Interviewer: The target is Arabidopsis thaliana probable plastid-lipid-associated protein 11, chloroplastic (PAP11).

Target sequence: CSIFANPAQRAKRKLLELISEEDRGLRTQKDPKKRDEIVNAIESMTVIGRSSITTDDSLSATWRLLWTTEKEQLFIIEKAGLFGTTAGDVLQVIDVNKRILNNVITFPPDGVFFVRSDIDIASPQRVNFRFNSAVLRGKNWELPLPPFGKGWFENVYMDGEIRVAKDIRGDYLIVDRAPYNWTESFV

Starting antibody Fv: VH: QVQLQESGPGLVKPSQTLSLTCTVSGYTFTSYYIHWVRQAPGQGLEWMGSINPSGGSTSYNQKFKDRLTISKDTSKNQVVLTMTNMDPVDTATYYCARDSGYDLFYYGMDVWGHGTLVTVSS VL: DIVMTQTPLSLPVTPGEPASISCRASQSVDDYLAWYQQKPGQAPRLLIYDASNRATGIPPRFSGSGYGTDFTLTINNIESEDAAYYFCQQYDNWPYTFGEGTKVEIK

Structure prediction before any mutation:
Amino acid sequence: CSIFANPAQRAKRKLLELISEEDRGLRTQKDPKKRDEIVNAIESMTVIGRSSITTDDSLSATWRLLWTTEKEQLFIIEKAGLFGTTAGDVLQVIDVNKRILNNVITFPPDGVFFVRSDIDIASPQRVNFRFNSAVLRGKNWELPLPPFGKGWFENVYMDGEIRVAKDIRGDYLIVDRAPYNWTESFV
Amino acid sequence: QVQLQESGPGLVKPSQTLSLTCTVSGYTFTSYYIHWVRQAPGQGLEWMGSINPSGGSTSYNQKFKDRLTISKDTSKNQVVLTMTNMDPVDTATYYCARDSGYDLFYYGMDVWGHGTLVTVSS
Amino acid sequence: DIVMTQTPLSLPVTPGEPASISCRASQSVDDYLAWYQQKPGQAPRLLIYDASNRATGIPPRFSGSGYGTDFTLTINNIESEDAAYYFCQQYDNWPYTFGEGTKVEIK
């Protein structure tokens, strides 16, 4: 182990501690003081990540949600119980070379909601996306949903473990690299 | 029937704090972002910041970061702009506006309040 | 901040004829660009989003085009009610910024 942590390692540890018990953001929705602490910690990560390239091949991964302010994801996670299930891992599956991003919400054992998107790299930290299609799938059935919309997000910090992003609406996303790869056929 | 209405003082003295309220009706308060935009007399529009009323997260124009706070009161369907240390250059009509976007998207501000003129003078 | 420059700043028009307003961004904003109309004493009204898509309820005589740094709002078949200020707005980068406005007035 390290005899000392550099400032970047300390800032990262603080951020991860702040989000660790916030139920991926559900608790933070009800606690503006805690949200402000997390946002301030994100700003520290933004300063550290300034000028880095966060859109190279290392962006290609299965990313797993740790914390977000995005109201639509949080609504789906919160309301999963109304349908007799709980939300499992919430994922962003990115392949920069194939120019795709899939947003995935899992509902174990067999359910999944996912949105397929095209992406393009707009700058060293910025990704544009456009939704192509959406699907809600259970064990023996599938319901296609109409695709709509486009936007962008900026990866303000990325390393071998986590990624911190801000989007066109000003929402935040913190994810880590999942210990597995998710594919559409896996579900 | 979607309506936004700004309310607050029309006159503020230099160095005082401005508090403006945007009251919304005709739609689900937590479903749409609210923006604040101001317009000095005879001049163009300046975006000040926005709030996601579902979770209260905010984005600010860096120009105002040190003195601007945007907050919400869900029980009253209200968004509140608070700006400290007012100066005569802050004299403007202040608008709240609803974001017409969906989820991560921004499609412009489709519904605006009527605006409230705030004059900053001794 | 991305500076949005509109030309012309004043545009006298004749009813029944087309009019065009140009908006130039100081850096590429892709198609993250909206147009608004503002009549005296009124709040702005959204006309166009994503450079070329008409907002709900906007007549087809309004159209937008452009990508990157150069954008155009076209008003075909000008009507007297179209006399107003017109503003472009980029939402490619924070802070969101507006052009200075173009005053369209009937000759």

All structures and binding outcomes here are computed, not measured.

Numbering sequentially along each chain, what does heavy Asp103→Asn + light Asp30→Ser + light Asp31→Ser do?

Designer: The starting design has no reliable pose, so these aspartates have no assignable partners. Removing their charges is expected to reduce affinity. The pose stays uncertain and offers no explanation. The start remains our template, the best design so far.

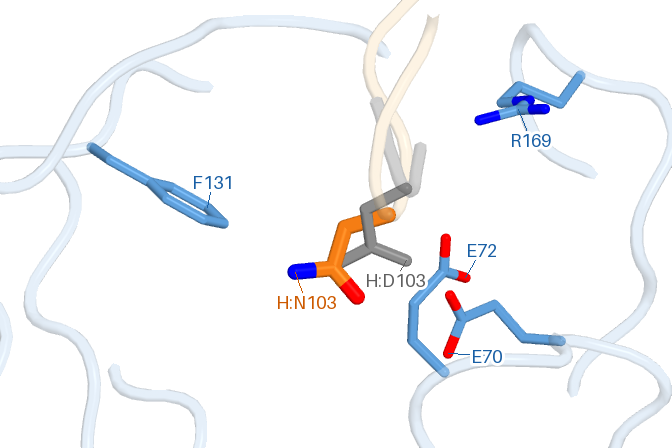
Heavy Asp103→Asn, with the old side chain gray, the new one orange, and target Glu70, Glu72, Phe131 and Arg169 blue. In every panel, a dashed line is a polar contact in that particular model; only those that persist from model to model count as bonds in the text.

Interviewer: And heavy Asp103→Lys + light Asp30→Ser + light Asp31→Ser?

Designer: This replaces the same aspartates, now with a positive charge in heavy CDR3. It too is expected to reduce affinity, again with no settled pose to interpret. The template stays.

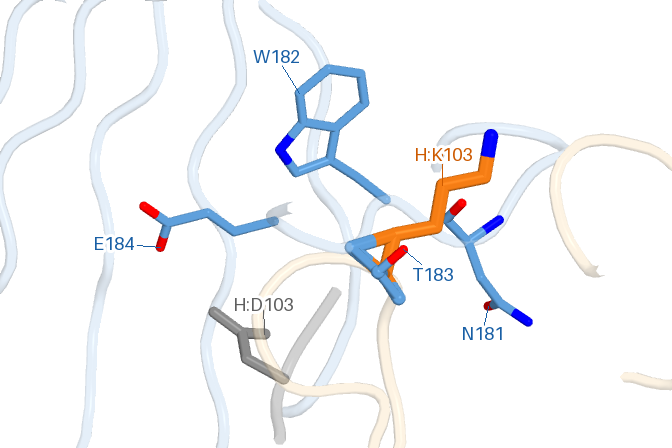
Heavy Asp103→Lys with target Asn181 to Glu184, the old binder overlaid on the new pose.

Interviewer: What about heavy Ser57→Tyr + heavy Asp103→Tyr + heavy Tyr107→Ser?

Designer: The first lies in heavy CDR2 and the others in heavy CDR3, all without defined contacts. This step is expected to enhance affinity greatly and becomes the template.

A clear pose appears. Heavy Tyr57 rests against target Arg35, Val39, Trp67 and Thr69, heavy Tyr103 meets target Phe148, and heavy Ser107 has no lasting partner. The new rings plausibly cover nonpolar surface that serine and aspartate cannot, though no mutation can take the credit alone.

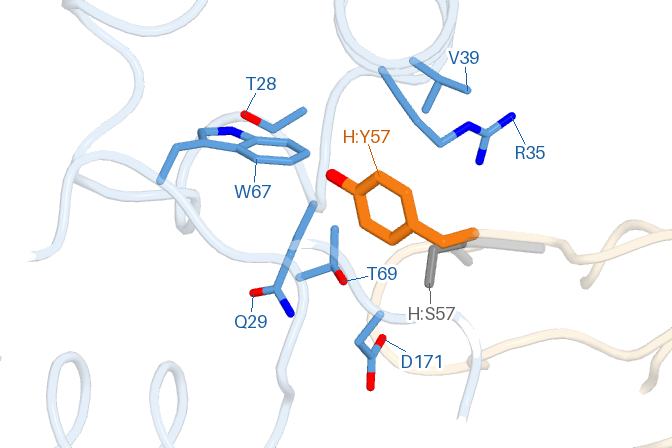
Heavy Ser57→Tyr with target Arg35, Val39, Trp67 and Thr69.

Interviewer: How does heavy Tyr33→Asp + heavy Asn52→Tyr + heavy Phe105→Asp + light Tyr32→Trp fare?

Designer: Heavy Tyr33, in CDR1, lies against target Lys71 and Arg169 and hydrogen-bonds to target Asp171. Heavy Asn52 bonds to that aspartate too, and to the target Thr69 backbone. Heavy Phe105 covers target Gly149 and Lys150. Light Tyr32, in CDR1, bonds to target Asn128 and the Gly151 backbone while touching target Trp152 and Ile168.

Replacing them is expected to reduce affinity, so the template stands. The antibody shifts to another pose: heavy Asp33 forms a salt bridge with target Arg13, heavy Tyr52 meets target Arg13 and Glu17, light Trp32 meets target Asn6 and Pro7, and heavy Asp105 has no stable contact. These probably fail to repay the lost network.

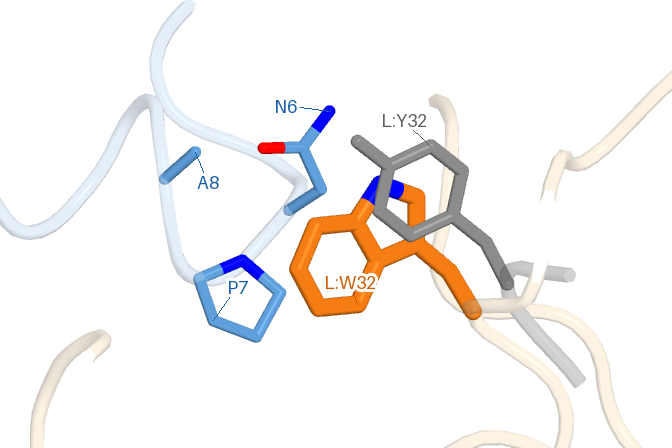
Light Tyr32→Trp with target Asn6, Pro7 and Ala8, the old binder overlaid on the new pose.

Interviewer: What does heavy Ser50→Ile do alone?

Designer: This CDR2 serine has no consistent target contact. The mutation is expected to reduce affinity, with some doubt, and is dropped. Heavy Ile50 reaches target Arg169 and heavy CDR3 gains packing, but light Asp30 ends up near target Asp120. Repulsion between those acids may offset the gains.

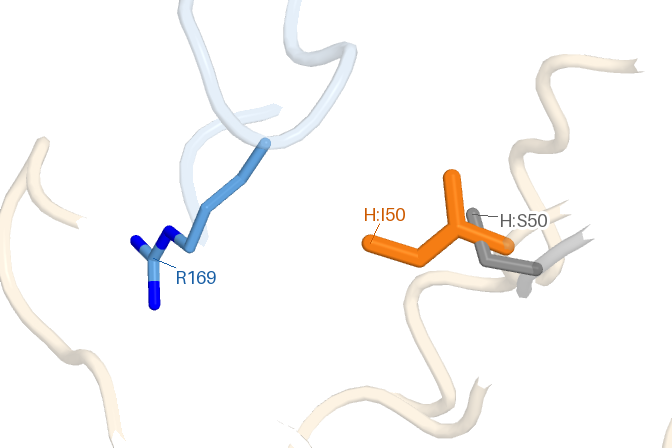
Heavy Ser50→Ile with target Arg169.

Interviewer: And heavy Tyr33→Trp + heavy Ser54→Lys + light Asp31→Tyr?

Designer: Heavy Tyr33 bonds to target Asp171, heavy Ser54 touches target Lys71, and light Asp31 forms a salt bridge with target Lys150. The step is expected to reduce affinity sharply and is discarded. No dependable pose remains. Losing the hydrogen bond and salt bridge could contribute, as could placing lysine beside lysine.

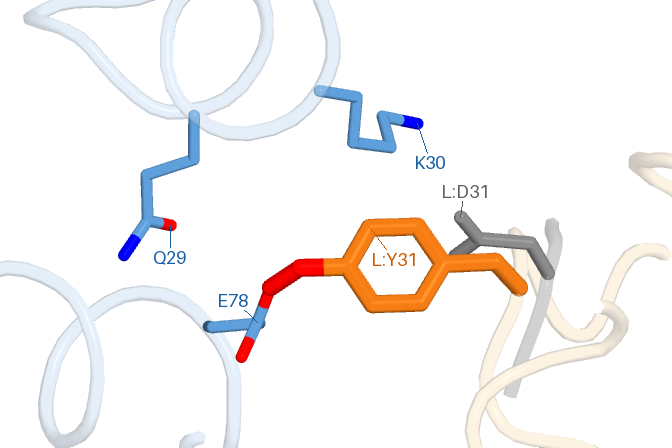
Light Asp31→Tyr with target Gln29, Lys30 and Glu78, the old binder overlaid on the new pose.

Interviewer: What happens with heavy Tyr102→His + light Asp92→Asn?

Designer: Heavy Tyr102 grazes target Glu72, Phe148 and Arg169. Light Asp92, in CDR3, holds target Arg126 through a salt bridge and a backbone hydrogen bond. Predicted affinity is about the same, so neither mutation is kept. Heavy His102 leans on target Phe148, while light Asn92 keeps the backbone bond and trades the salt bridge for a hydrogen bond. The charge there seems dispensable.

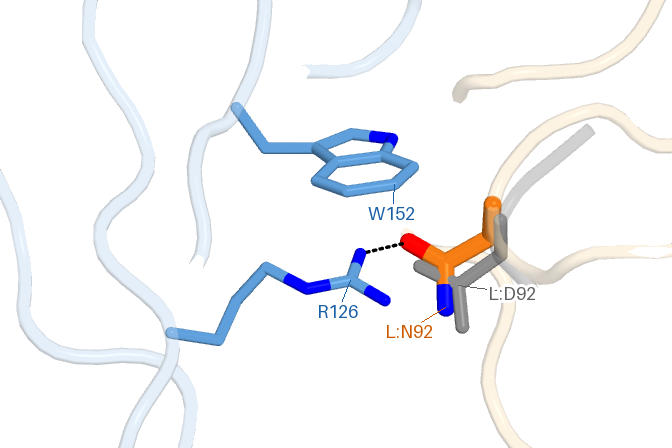
Light Asp92→Asn with target Arg126 and Trp152.

Interviewer: What of heavy Tyr27→Gly + heavy Ser100→Glu + heavy Ser107→Tyr + light Asp92→Asn?

Designer: Of these, only light Asp92 has a steady partner, target Arg126. Together they are expected to enhance affinity slightly, giving a new template.

Light Asn92 again bonds to that arginine. Heavy Tyr107 brushes target Phe148 and Gly149, while heavy Gly27 and Glu100 make no lasting contact. Nearby, heavy Asp99 gains a salt bridge and heavy Gly101 a backbone bond, both to target Arg169, and heavy Tyr102 settles against target Glu72. The benefit may come indirectly, from how heavy CDR3 sits.

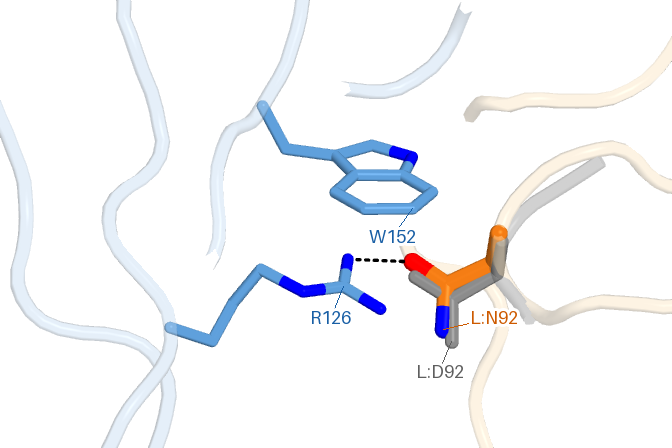
Light Asp92→Asn beside target Arg126 and Trp152.

Interviewer: How about heavy Tyr33→Lys + light Tyr32→Arg + light Asn93→Glu?

Designer: Heavy Tyr33 sits among target Lys71, Arg169 and Asp171. Light Tyr32 covers target Lys150, Gly151, Trp152 and Ile168, while light Asn93 just reaches target Arg126. This is expected to reduce affinity severely, and we keep the template.

The pose becomes unreliable. Both rings give way to positive side chains next to positive target residues, so lost packing and repulsion are plausible causes.

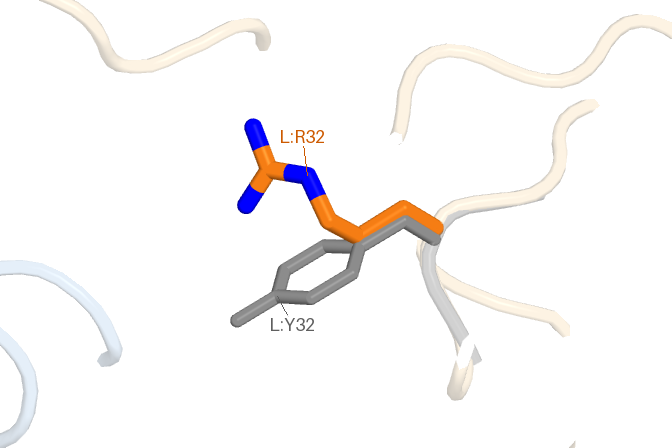
Light Tyr32→Arg, the old binder overlaid on the new pose, with no target residue near enough to draw.

Interviewer: What does heavy Gly55→Thr + heavy Tyr57→Ile do?

Designer: The heavy Gly55 backbone bonds to target Arg35, and heavy Tyr57 spans target Arg35, Val39, Trp67 and Thr69. The pair is expected to leave affinity essentially unchanged and is not adopted.

Heavy Thr55 retains the bond and adds packing with target Gln29 and Thr69. Heavy Ile57 gives up target Val39 and Trp67 but finds target Tyr172. The backbones of heavy Ser31 and Gly56 lose their bonds to the target. Gains and losses may cancel, and a ring at heavy 57 seems replaceable in this combination.

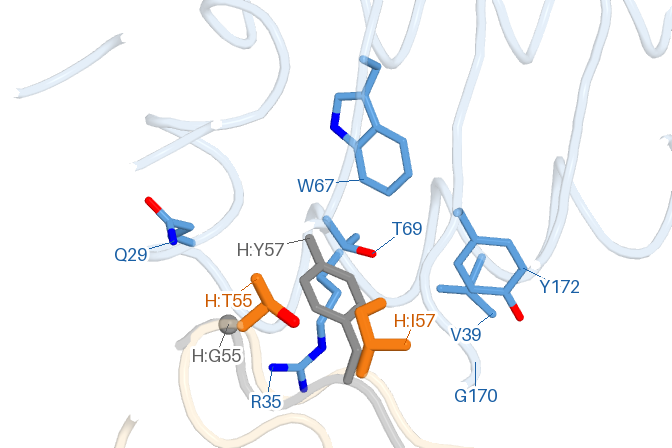
Heavy Gly55→Thr + heavy Tyr57→Ile with target Gln29, Arg35, Val39, Trp67, Thr69 and Tyr172.

Interviewer: And heavy Gly27→Tyr + heavy Ser31→Asp + heavy Glu100→Ser + heavy Tyr102→Ser?

Designer: Heavy positions 27 and 100, neither in steady contact, revert. The heavy Ser31 backbone bonds to target Lys71, and heavy Tyr102 touches target Glu72. This step is expected to enhance affinity a little and is carried forward.

Heavy Asp31 keeps the backbone bond, heavy Ser102 only skims the target, and heavy Tyr103 now packs against target Glu72. The recently gained bonds to target Arg169 disappear, so the contacts do not clearly explain the improvement.

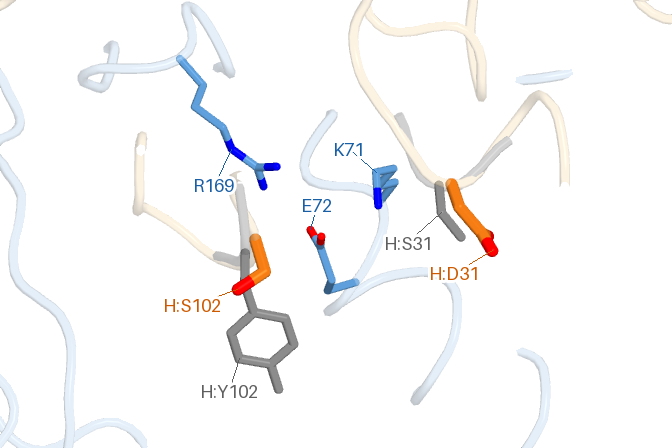
Heavy Ser31→Asp + heavy Tyr102→Ser with target Lys71, Glu72 and Arg169.

Interviewer: What about heavy Tyr32→His + light Tyr32→Trp?

Designer: Heavy Tyr32 grazes target Lys71, whereas light Tyr32 both packs and bonds to target Asn128 and Gly151. Little change in affinity is expected, and the template stays.

Heavy His32 remains peripheral. Light Trp32 covers the same patch around target Trp152 without those hydrogen bonds, perhaps compensating with its larger ring.

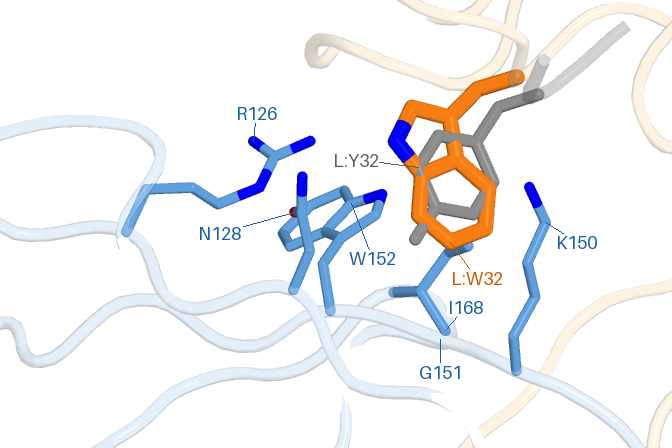
Light Tyr32→Trp with target Asn128, Lys150, Gly151, Trp152 and Ile168.

Interviewer: And heavy Gly101→His alone?

Designer: This CDR3 glycine now only brushes target Arg169. Predicted affinity holds roughly level, so glycine stays. The histidine lies against that arginine, while heavy Tyr103 exchanges target Glu72 for target Phe129 and Asp167. The loop seems to accommodate the bulk by trading contacts.

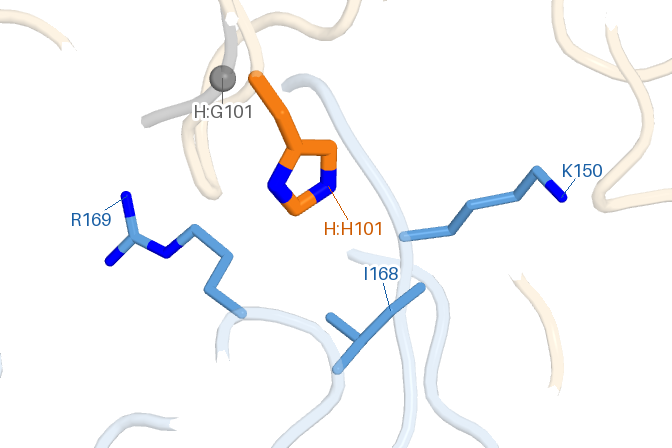
Heavy Gly101→His with target Lys150, Ile168 and Arg169.

Interviewer: How does heavy Ser59→Asn + heavy Tyr103→Trp fare?

Designer: Heavy Ser59, in CDR2, skims target Lys166, Arg169 and Gly170. Heavy Tyr103 sits among target Glu70, Glu72, Gln73 and Phe131 and bonds to target Asn103. The step is expected to make little difference to affinity and is set aside.

Heavy Asn59 bonds to target Lys166. Heavy Trp103 reaches nonpolar target Ile76 and Phe113 but loses the bond to target Asn103, possibly an even trade.

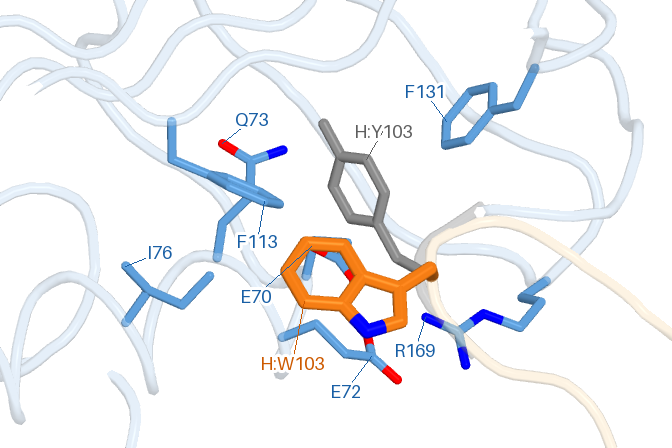
Heavy Tyr103→Trp with target Glu72, Ile76, Phe113 and Phe131.

Interviewer: What of heavy Asp31→Ser + heavy Ser102→Asp + heavy Tyr103→Trp?

Designer: Heavy Asp31 bonds through its backbone to target Lys71, heavy Ser102 grazes target Glu72 and Arg169, and heavy Tyr103 sits as before. Again predicted affinity hardly moves, leaving the template in place.

Heavy Ser31 and Asp102 keep those contacts. Heavy Trp103 meets target Ile76, Phe113 and Phe148, while heavy Leu104 loses target Phe129 and Asp167 for other partners. That shift, or an acid near target Glu72, might offset the added packing.

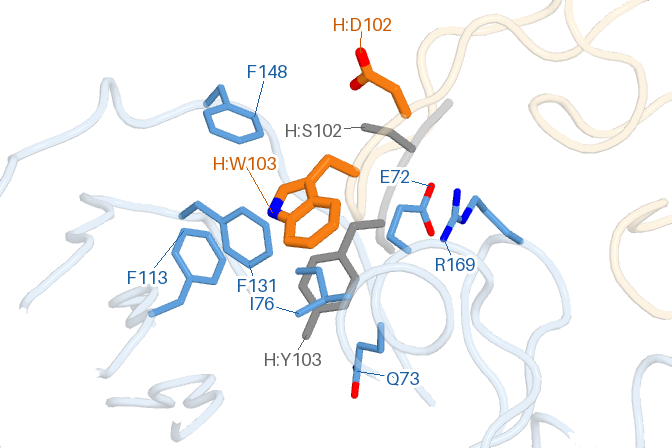
Heavy Ser102→Asp + heavy Tyr103→Trp with target Glu72, Ile76, Phe113, Phe148 and Arg169.

Interviewer: And heavy Tyr103→Trp + light Tyr32→Trp?

Designer: Both tyrosines combine packing with hydrogen bonds, the heavy one to target Asn103 and the light one to target Asn128 and Gly151. Replacing both is expected to enhance affinity slightly, and this becomes the template.

Heavy Trp103 keeps its backbone bond to target Glu72 and contacts target Gln73, Ile76, Phe113 and Phe148. Light Trp32 covers target Lys150, Gly151, Trp152 and Ile168. Broader rings may just outweigh the lost hydrogen bonds, but neither mutation brought a gain in its other combinations, so the credit stays with the pair.

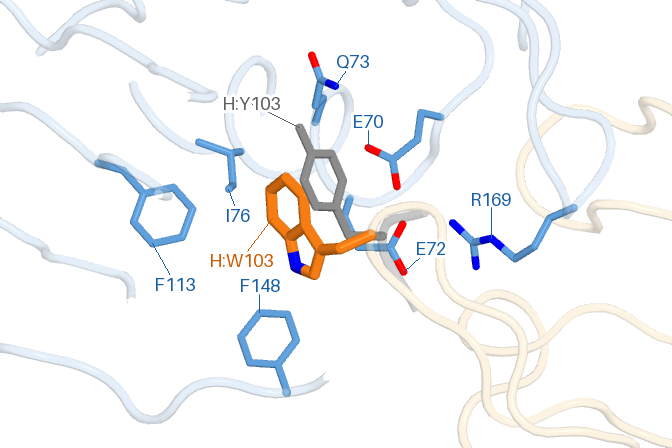
Heavy Tyr103→Trp with target Glu72, Gln73, Ile76, Phe113 and Phe148.

Interviewer: Which design is best overall?

Designer: This last template, with far higher predicted affinity than the start. It carries heavy Ser31→Asp + heavy Ser57→Tyr + heavy Tyr102→Ser + heavy Asp103→Trp + light Tyr32→Trp + light Asp92→Asn.

Final antibody Fv: VH: QVQLQESGPGLVKPSQTLSLTCTVSGYTFTDYYIHWVRQAPGQGLEWMGSINPSGGYTSYNQKFKDRLTISKDTSKNQVVLTMTNMDPVDTATYYCARDSGSWLFYYGMDVWGHGTLVTVSS VL: DIVMTQTPLSLPVTPGEPASISCRASQSVDDWLAWYQQKPGQAPRLLIYDASNRATGIPPRFSGSGYGTDFTLTINNIESEDAAYYFCQQYNNWPYTFGEGTKVEIK

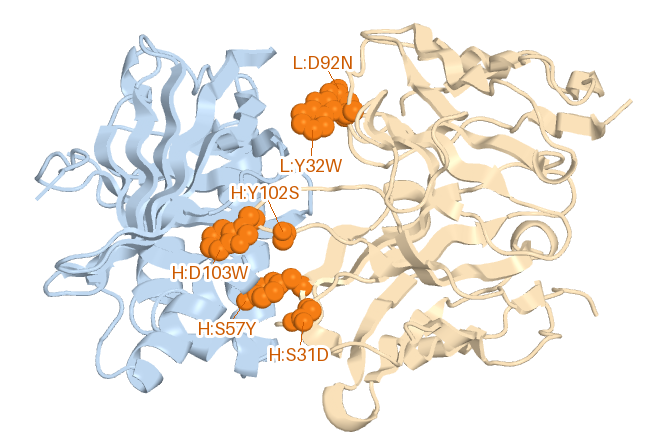
The final complex, with the target pale blue, the binder pale orange and side chains that differ from the start as orange spheres.

Interviewer: What does this target want from a binder?

Designer: The predictions favor a large aromatic at heavy 103, facing target Ile76, Phe113 and Phe148, and tyrosine or possibly another bulky nonpolar residue at heavy 57, beside target Arg35 and Thr69. They also favor an aromatic at light 32 against target Trp152 and Ile168, a patch shared with light Trp94, and nonpolar heavy Leu104 and Phe105 against target Phe129.

Among polar contacts, they favor keeping heavy Tyr33 and Asn52 bonded to target Asp171, and light Asp31 paired with target Lys150. Light 92 can meet target Arg126 with either an amide or an acid.

They disfavor replacing several of these anchors at once, especially when that puts positive charges near target Lys71, Lys150 or Arg169. Every step that replaces heavy Tyr33 lowers predicted affinity, though always alongside other mutations.